# A nanobody against the helical surface of a four helix bundle protein

A helical surface that mixes charged, polar and aromatic side chains poses a problem of compensation. A binder can gain by covering aromatic rings, but each polar group it strips of water needs a new partner. This was the problem set by the target, a four helix bundle protein from Bacteria candidate phyla, for a nanobody of 122 residues.

Target sequence: MVYKRFEELPVWQDARRVVKDIYDLLSRNEKLRRDFSLSDQLKRASYSIMLNISEGFERDTNKEFAYFLNVAKGSAGEVRSILYIIEDNNHVPVSELTQVRYEIETVSTQLSNFRSFILKRGVSK

Starting nanobody: QVQLAESGGGLVQAGGSLRLSCAASGRTVIFTHMGWFRQAPGKERDFVAGINVGTGETYYADSVKGRFTITRDNYKNTLYLQMDSLKPEDTAVYYCKGYFRPPDDYLILKVWGQGTLVTVSS

Predicted starting complex, target first:
Amino acid sequence: MVYKRFEELPVWQDARRVVKDIYDLLSRNEKLRRDFSLSDQLKRASYSIMLNISEGFERDTNKEFAYFLNVAKGSAGEVRSILYIIEDNNHVPVSELTQVRYEIETVSTQLSNFRSFILKRGVSK
Amino acid sequence: QVQLAESGGGLVQAGGSLRLSCAASGRTVIFTHMGWFRQAPGKERDFVAGINVGTGETYYADSVKGRFTITRDNYKNTLYLQMDSLKPEDTAVYYCKGYFRPPDDYLILKVWGQGTLVTVSS
Repeated sequence: MVYKRFEELPVWQDARRVVKDIYDLLSRNEKLRRDFSLSDQLKRASYSIMLNISEGFERDTNKEFAYFLNVAKGSAGEVRSILYIIEDNNHVPVSELTQVRYEIETVSTQLSNFRSFILKRGVSK
Repeated sequence: QVQLAESGGGLVQAGGSLRLSCAASGRTVIFTHMGWFRQAPGKERDFVAGINVGTGETYYADSVKGRFTITRDNYKNTLYLQMDSLKPEDTAVYYCKGYFRPPDDYLILKVWGQGTLVTVSS
């Protein structure tokens, strides 16, 4: 497959959806927003997924791209971990976390597999 | 070359039950995640339930938790949604979604079914 722009990458599009859903979660939950340090870290981890995919795509080599995809996967793991902190501290009803948990799981899997694809088969950007 | 086909929709009275099926056909692939979504008239497509095929972990929207059960038959490569205690607000077109890769490749792809209509009458 040939991707000319990072906006065309399915995993970038899915990461963008996760970021939107995280911001929506914050907008609906004042208790979560009032935990300023956790909310800030959640936002940073969430959009770092998108930003690292984009940065890796714009680098010159597949090895660099794979590195940034792995960093993006780390940020996805950070989001997943923060969602447990939110649950354990009753900042958000557990039911409101379920969809985002599913979404972040699918993004993490896509990042891992896309990184392997890049390293083994290569992508013409 | 991978298709998902939903079945089991129909008309049912409130309080009743339906079981939806989603059969995969075509090229042999490895699913990593699957899920059910629904779209009521005039609304966006909403998440209903999901499953991580590898771990078996399940996910449910709050509106269906305790009433719906997602399961998967690995041998038949079929996803199910058991819907109990149905309510009129469950009326929607239900879509199956799969995340998959070919056995000889790493790239994860997505596929949707065509949908099956569920109507819950009061």

All structures were computed, and every verdict on binding came from assessing their interfaces, with nothing measured. Numbering is sequential along each chain and follows no antibody scheme. In each round, a script made two substitutions in the best design so far, called the reference, so neither could be judged alone.

## Round 1: Y59→W/I108→T

Y59→W/I108→T was predicted to destabilize the complex greatly. In the starting nanobody, Y59 of CDR2 lay against target R101 and Y102, while I108 of CDR3 rested on target Q110 and N113. Tryptophan enlarges the ring, and threonine makes a hydrocarbon side chain smaller and more polar. Either might have spoiled the fit, but the variant could not be placed reliably. The starting design remained the reference.

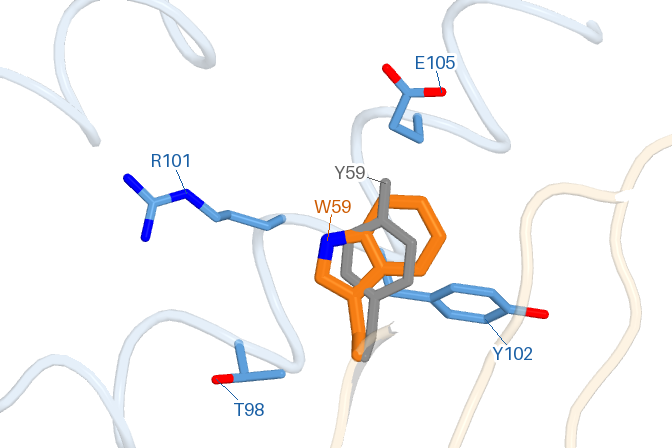
Y59→W is overlaid on the reference pose near target T98, R101, Y102 and E105, with the old side chain gray, the new one orange and target residues blue. Only one of the repeated predictions is pictured each time, with dashes for its possible hydrogen bonds; the text goes by what most predictions agree on, which may be fewer bonds.

## Round 2: Y106→L/I108→V

The CDR3 pair Y106→L/I108→V was predicted to be advantageous and became the reference. Binder Y106 had spread across target N113, S116, F117 and K120, whereas leucine only grazed F117. Valine at 108 kept no persistent contact.

Elsewhere, binder Y59 gained a hydrogen bond to target E105 and binder R101 settled against target N113, although binder H33 left target T109 and binder E57 approached the like charge of E105. The smaller side chains may have let the nanobody seat itself better overall.

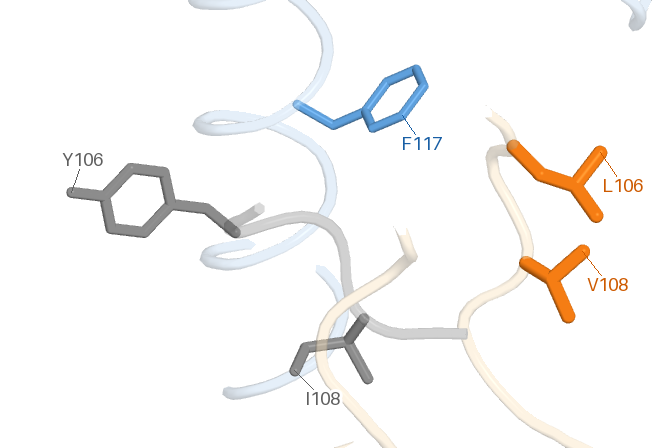
Y106→L/I108→V is shown near target F117, with the two binders superimposed.

## Round 3: M34→F/G35→M

Severe damage was predicted for M34→F/G35→M in CDR1, and the pair was dropped. The backbone of binder M34 had hydrogen-bonded to target Y102, which binder G35 lightly touched. No dependable arrangement emerged for the variant. Added bulk, particularly where glycine had left room, plausibly crowded this close approach or disturbed the nanobody's own packing.

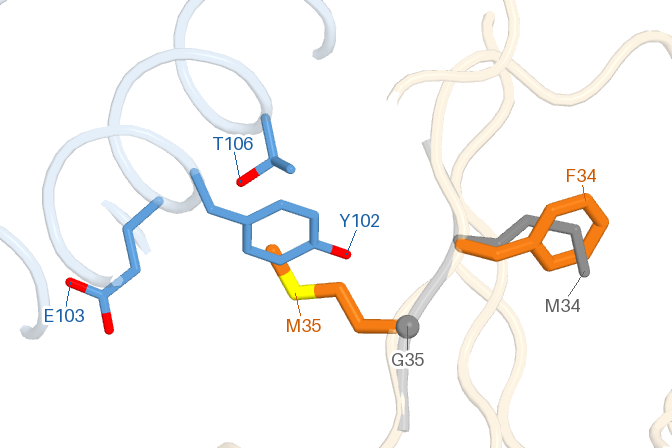
M34→F/G35→M is overlaid on the reference pose beside target Y102, E103 and T106.

## Round 4: Y59→R/L109→F

Y59→R/L109→F was predicted to be highly damaging and was discarded. Binder Y59 had packed against target T98, R101 and Y102 while hydrogen-bonding to E105, and L109 of CDR3 had lain on target Q110, N113 and F114. Arginine could in principle pair with E105, but it lacks the ring and brings positive charge toward target R101. Phenylalanine demands more room than leucine. The variant's position was too uncertain to test either explanation.

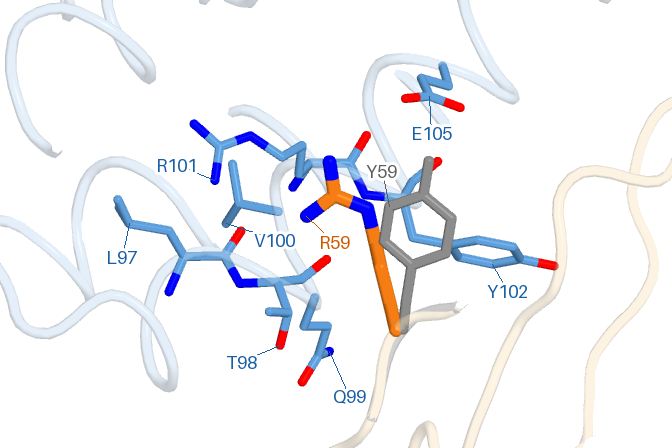
Y59→R is overlaid on the reference pose among target T98, R101, Y102 and E105.

## Round 5: Y99→D/K110→Q

Y99→D/K110→Q, both in CDR3, was predicted to stabilize the complex and was carried forward. Binder Y99 had packed on target T106 and Q110, which aspartate only brushed. Binder K110 had formed a salt bridge with target D14. The glutamine replacing it stayed against target P10 and hydrogen-bonded to both D14 and the target's own Q110.

Binder K97 took over the salt bridge to D14, while binder L109 drew away from target Q110. An amide can both donate and accept hydrogen bonds, and the benefit may have come from this extended polar network.

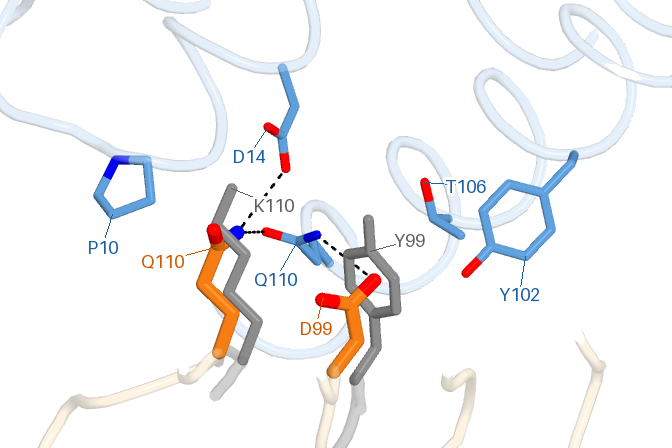
Y99→D/K110→Q is shown with target P10, D14, T106 and Q110.

## Round 6: N52→R/L106→S

A large destabilization was predicted for N52→R/L106→S, so the round 5 design stayed the reference. N52 of CDR2 had hydrogen-bonded to target E105, but arginine scarcely reached that carboxylate despite its opposite charge. Serine at binder 106, like leucine before it, made only marginal contact.

Packing was also lost between binder H33 and target E105, binder Y59 and target R101, and binder P102 and target F117. Binder D99 came close to the like charge of target D14. Geometry seemed to matter more than charge beside E105.

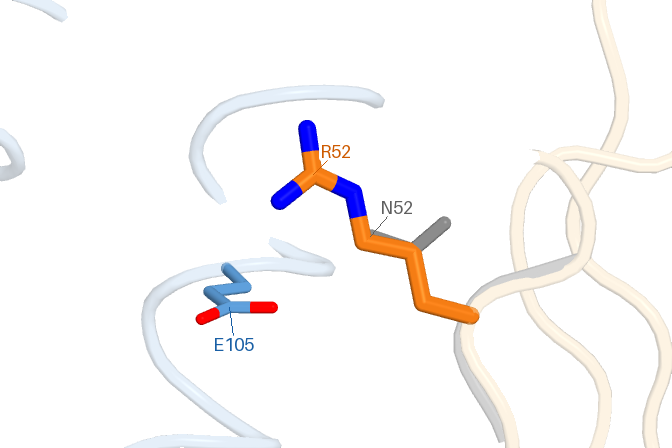
N52→R is shown beside target E105.

## Round 7: Y59→L/F100→I

Y59→L/F100→I was predicted to destabilize the complex markedly and was not kept. Leucine at binder 59 still covered target T98 and Y102, but gave up R101 and, having no hydroxyl, the hydrogen bond to E105. Position 100 in CDR3 remained peripheral.

Binder H33 shifted onto target T109, losing its packing on Y102 and its own hydrogen bond to E105. A new salt bridge from framework E44 to target K20 apparently could not make up for leaving that glutamate with fewer partners.

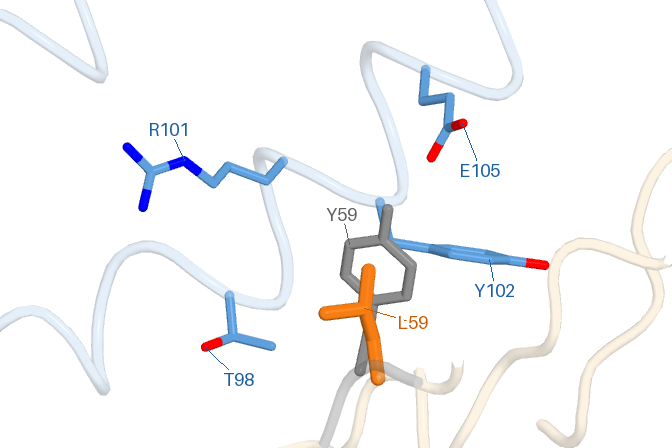
Y59→L is shown with target T98, R101, Y102 and E105.

## Round 8: D104→W/Q110→K

The prediction for D104→W/Q110→K was strongly damaging, and the reference stood. D104 of CDR3 had held target R121 through a salt bridge and a backbone hydrogen bond, and tryptophan removed the negative charge. Lysine at binder 110 restored the starting residue, which cannot accept hydrogen bonds as the amide can. Both were plausible costs, though no trustworthy model of the complex resulted.

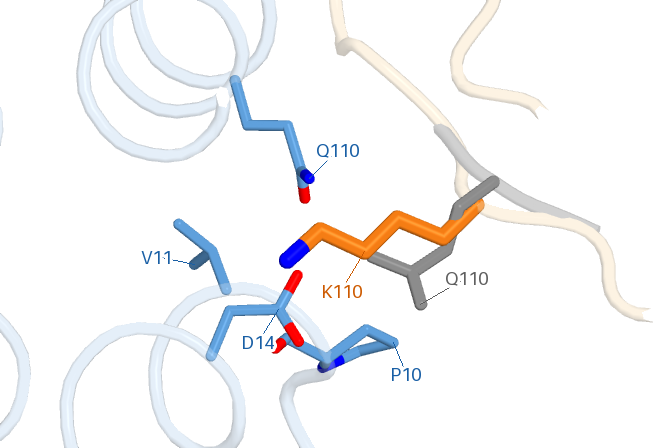
Q110→K is overlaid on the reference pose near target P10, V11, D14 and Q110.

## Round 9: H33→Q/V108→L

H33→Q/V108→L was predicted to destabilize the complex severely and was set aside. H33 of CDR1 had packed against target Y102, E105 and T106 and hydrogen-bonded to E105, whereas binder V108 merely skimmed target M1. The variant's placement was unresolved. Glutamine retains hydrogen-bonding ability but lacks the flat ring, which suggested that polarity alone might not suffice at 33.

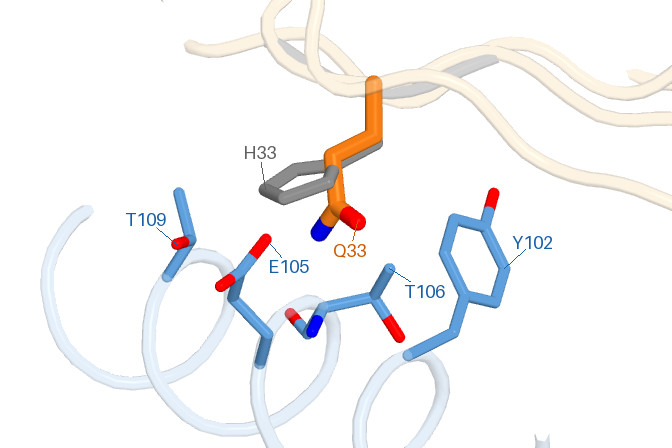
H33→Q is overlaid on the reference pose with target Y102, E105, T106 and T109.

## Round 10: I51→V/L107→S

I51→V/L107→S was predicted to be damaging, though less so than the earlier losses, and was dropped. In CDR2, valine at 51 grazed target Y102 just as isoleucine had. L107 of CDR3 had packed on target F114 and F117. Serine kept F117 and hydrogen-bonded to the backbone of target M1, but left F114. The new bond probably did not repay the lost hydrophobic cover, and binder D99 again neared target D14.

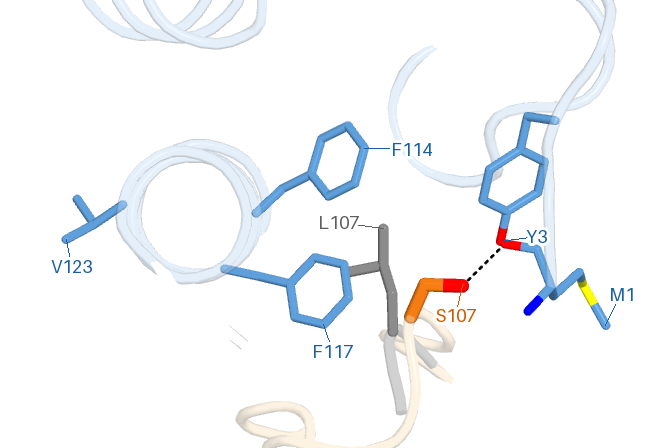
L107→S is shown among target M1, Y3, F114, F117 and V123.

## Round 11: P103→F/L109→V

For P103→F/L109→V in CDR3, heavy destabilization was predicted, leaving the reference unchanged. Binder P103 had lightly touched target F117, and phenylalanine found no lasting contact. Valine at binder 109 packed on target Q110 instead of N113 and F114. The shorter side chain may have been unable to reach the aromatic surface, and losing proline may have loosened the loop.

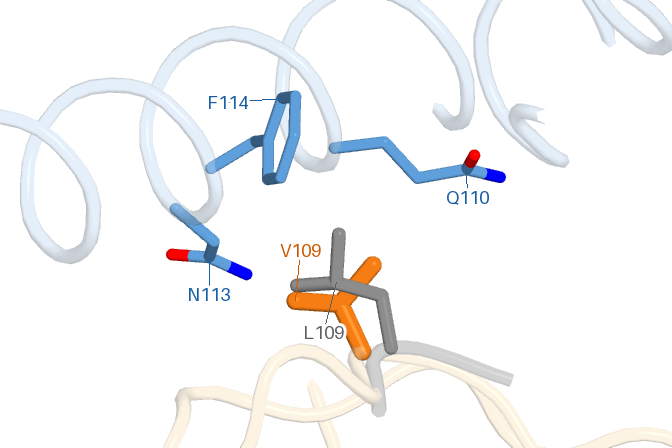
L109→V is shown with target Q110, N113 and F114.

## Round 12: P102→T/D104→Y

P102→T/D104→Y was predicted to be very damaging and was not retained. P102 of CDR3 had rested on target N113 and F117, close to where binder D104 paired with target R121. The variant had no well-defined binding position. Threonine gave up proline's backbone restraint and tyrosine, like tryptophan earlier, gave up the charge, so this stretch of loop may have lost both shape and anchorage.

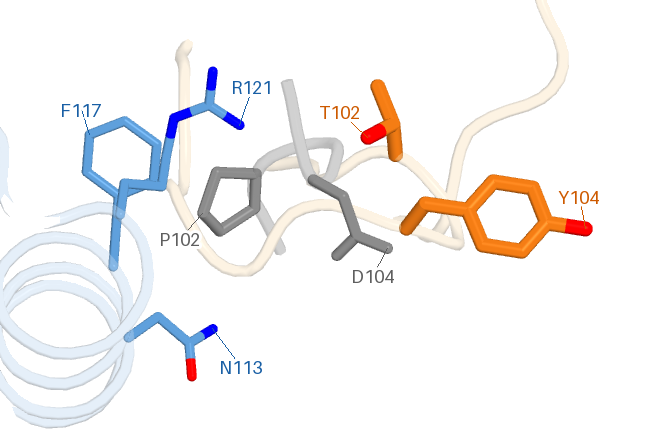
P102→T/D104→Y is shown near target N113, F117 and R121.

## Round 13: D99→Q/Q110→H

D99→Q/Q110→H was predicted to destabilize the complex, and the reference was kept. Glutamine at binder 99 engaged the target more than aspartate had, packing on T106 and Q110 and hydrogen-bonding to the T106 backbone and to Q110. Binder H33 also gained contact with target T109. Histidine at binder 110, however, stayed on target P10 without the hydrogen bonds to target D14 and Q110. Those bonds may have been worth more than the gains.

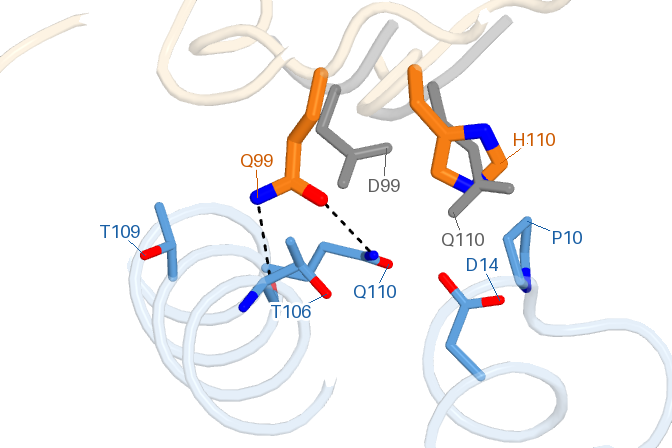
D99→Q/Q110→H is shown with target P10, D14, T106, T109 and Q110.

## Round 14: T32→L/F100→Y

Substantial damage was predicted for T32→L/F100→Y, which was discarded. T32 of CDR1 had packed on target T109, and binder F100 had just reached target N113. Leucine added bulk and tyrosine added a hydroxyl. The variant could not be positioned with confidence, and these modest contacts did not explain so large an effect.

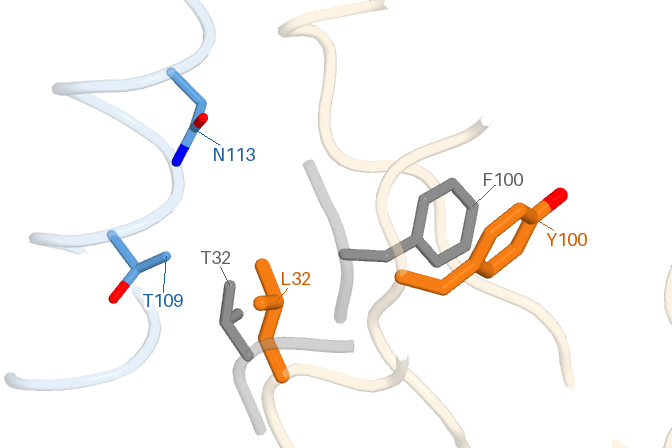
T32→L/F100→Y is shown beside target T109 and N113.

## Round 15: Y59→S/L107→D

Y59→S/L107→D was predicted to destabilize the complex greatly and went no further. Serine at binder 59 kept a hydroxyl but lacked the ring that had covered target T98, R101 and Y102 and carried that hydroxyl out to E105. Aspartate at binder 107 put a charge where leucine had met target F114 and F117, a likely desolvation cost. These remained inferences, since no reliable complex was obtained.

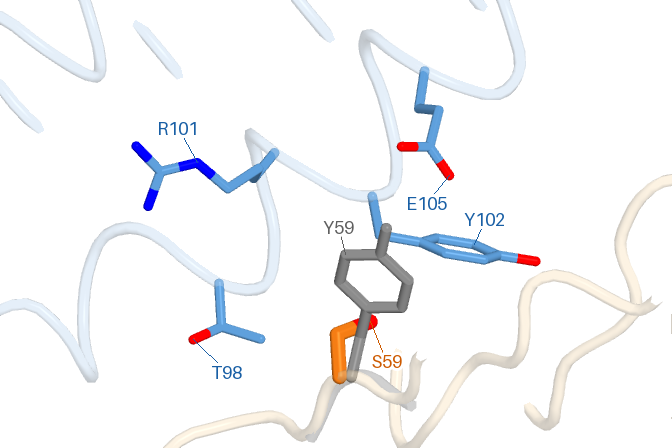
Y59→S is overlaid on the reference pose with target T98, R101, Y102 and E105.

## Round 16: H33→F/P102→K

H33→F/P102→K was predicted to be severely damaging, and the reference held. Phenylalanine preserved a ring at binder 33 but could not hydrogen-bond to target E105. Lysine at binder 102 replaced the compact proline on target N113 and F117 with a flexible, charged chain. The binding mode was left uncertain. Together with round 9, this hinted that position 33 needed both ring and donor.

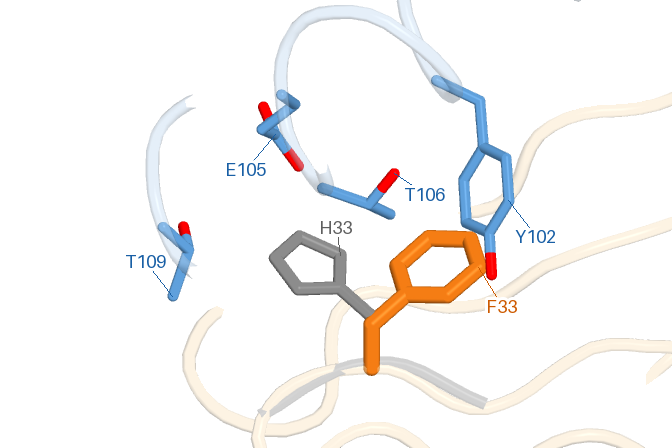
H33→F is overlaid on the reference pose near target Y102, E105, T106 and T109.

## Round 17: N52→D/D99→Y

With N52→D/D99→Y, the complex was predicted to be much less stable, and neither substitution was kept. Aspartate at binder 52 replaced the amide bonded to target E105 with a like charge. Tyrosine at binder 99, near target T106 and Q110, had been accommodated in the starting design, making repulsion at 52 the likelier cause. No credible model was available to confirm this.

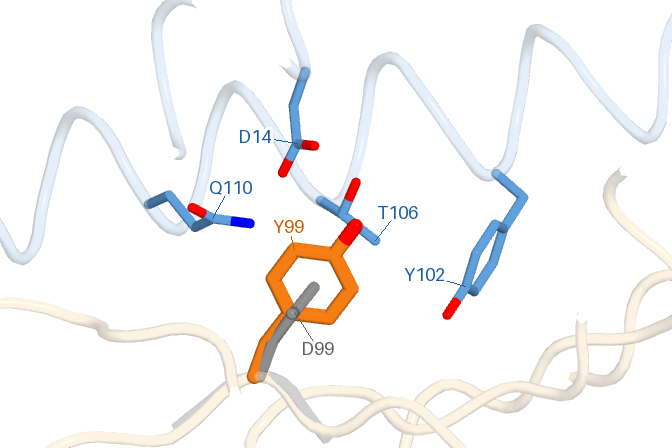
D99→Y is overlaid on the reference pose among target D14, Y102, T106 and Q110.

## Round 18: V108→P/L109→D

V108→P/L109→D was predicted to be deeply damaging and was dropped. Proline at binder 108 brushed target Y3 and P10 instead of M1. Aspartate at binder 109 lost leucine's packing on target N113 and F114, keeping only glancing contacts. Binder Q110 lost its hydrogen bond to target Q110, and binder D99 neared target D14, despite added packing on target T106 and T109. A charge beside F114 and a constrained backbone may both have displaced the loop.

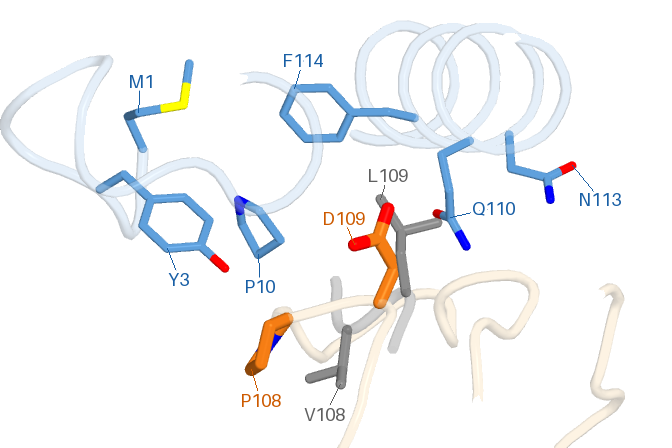
V108→P/L109→D is shown with target M1, Y3, P10, Q110, N113 and F114.

## What the target asks of a binder

The best design was that of round 5, carrying Y99→D/Y106→L/I108→V/K110→Q. Its interface was modelled with confidence, and its complex was predicted to be far more stable than the starting one.

Final nanobody: QVQLAESGGGLVQAGGSLRLSCAASGRTVIFTHMGWFRQAPGKERDFVAGINVGTGETYYADSVKGRFTITRDNYKNTLYLQMDSLKPEDTAVYYCKGDFRPPDDLLVLQVWGQGTLVTVSS

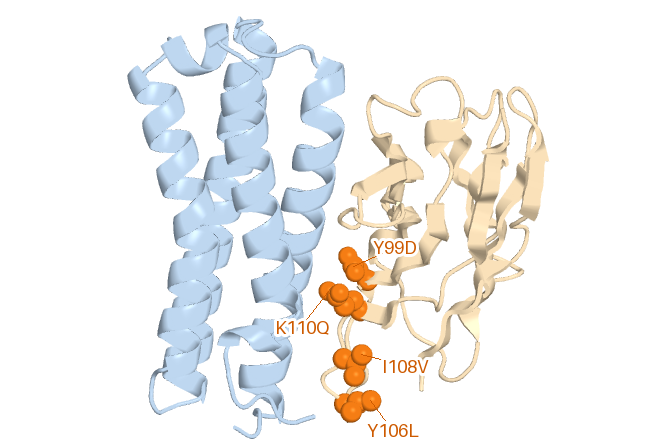
The whole final complex is shown with the target pale blue, the binder pale orange and the side chains that differ from the start as orange spheres.

With the caution that substitutions were only tested in pairs, the predictions favored surrounding target E105 with well-placed hydrogen-bond donors: histidine at binder 33, asparagine at 52 and tyrosine at 59. The two rings also covered target Y102, aided by framework F47 and the backbone at 34.

In CDR3, they favored proline at 102 and leucines at 107 and 109 over target N113, F114 and F117, with aspartate at 104 facing target R121. Target D14 was best served by lysine at binder 97 and glutamine at binder 110, which also bonded to target Q110. Binder positions 99, 106 and 108 needed little direct contact, although not every replacement suited them.

The predictions argued against added bulk at binder 34 and 35, small or charged residues against the target's phenylalanines, and the loss of donors to E105. Extra contact in one place did not reliably pay for disrupting these pairings.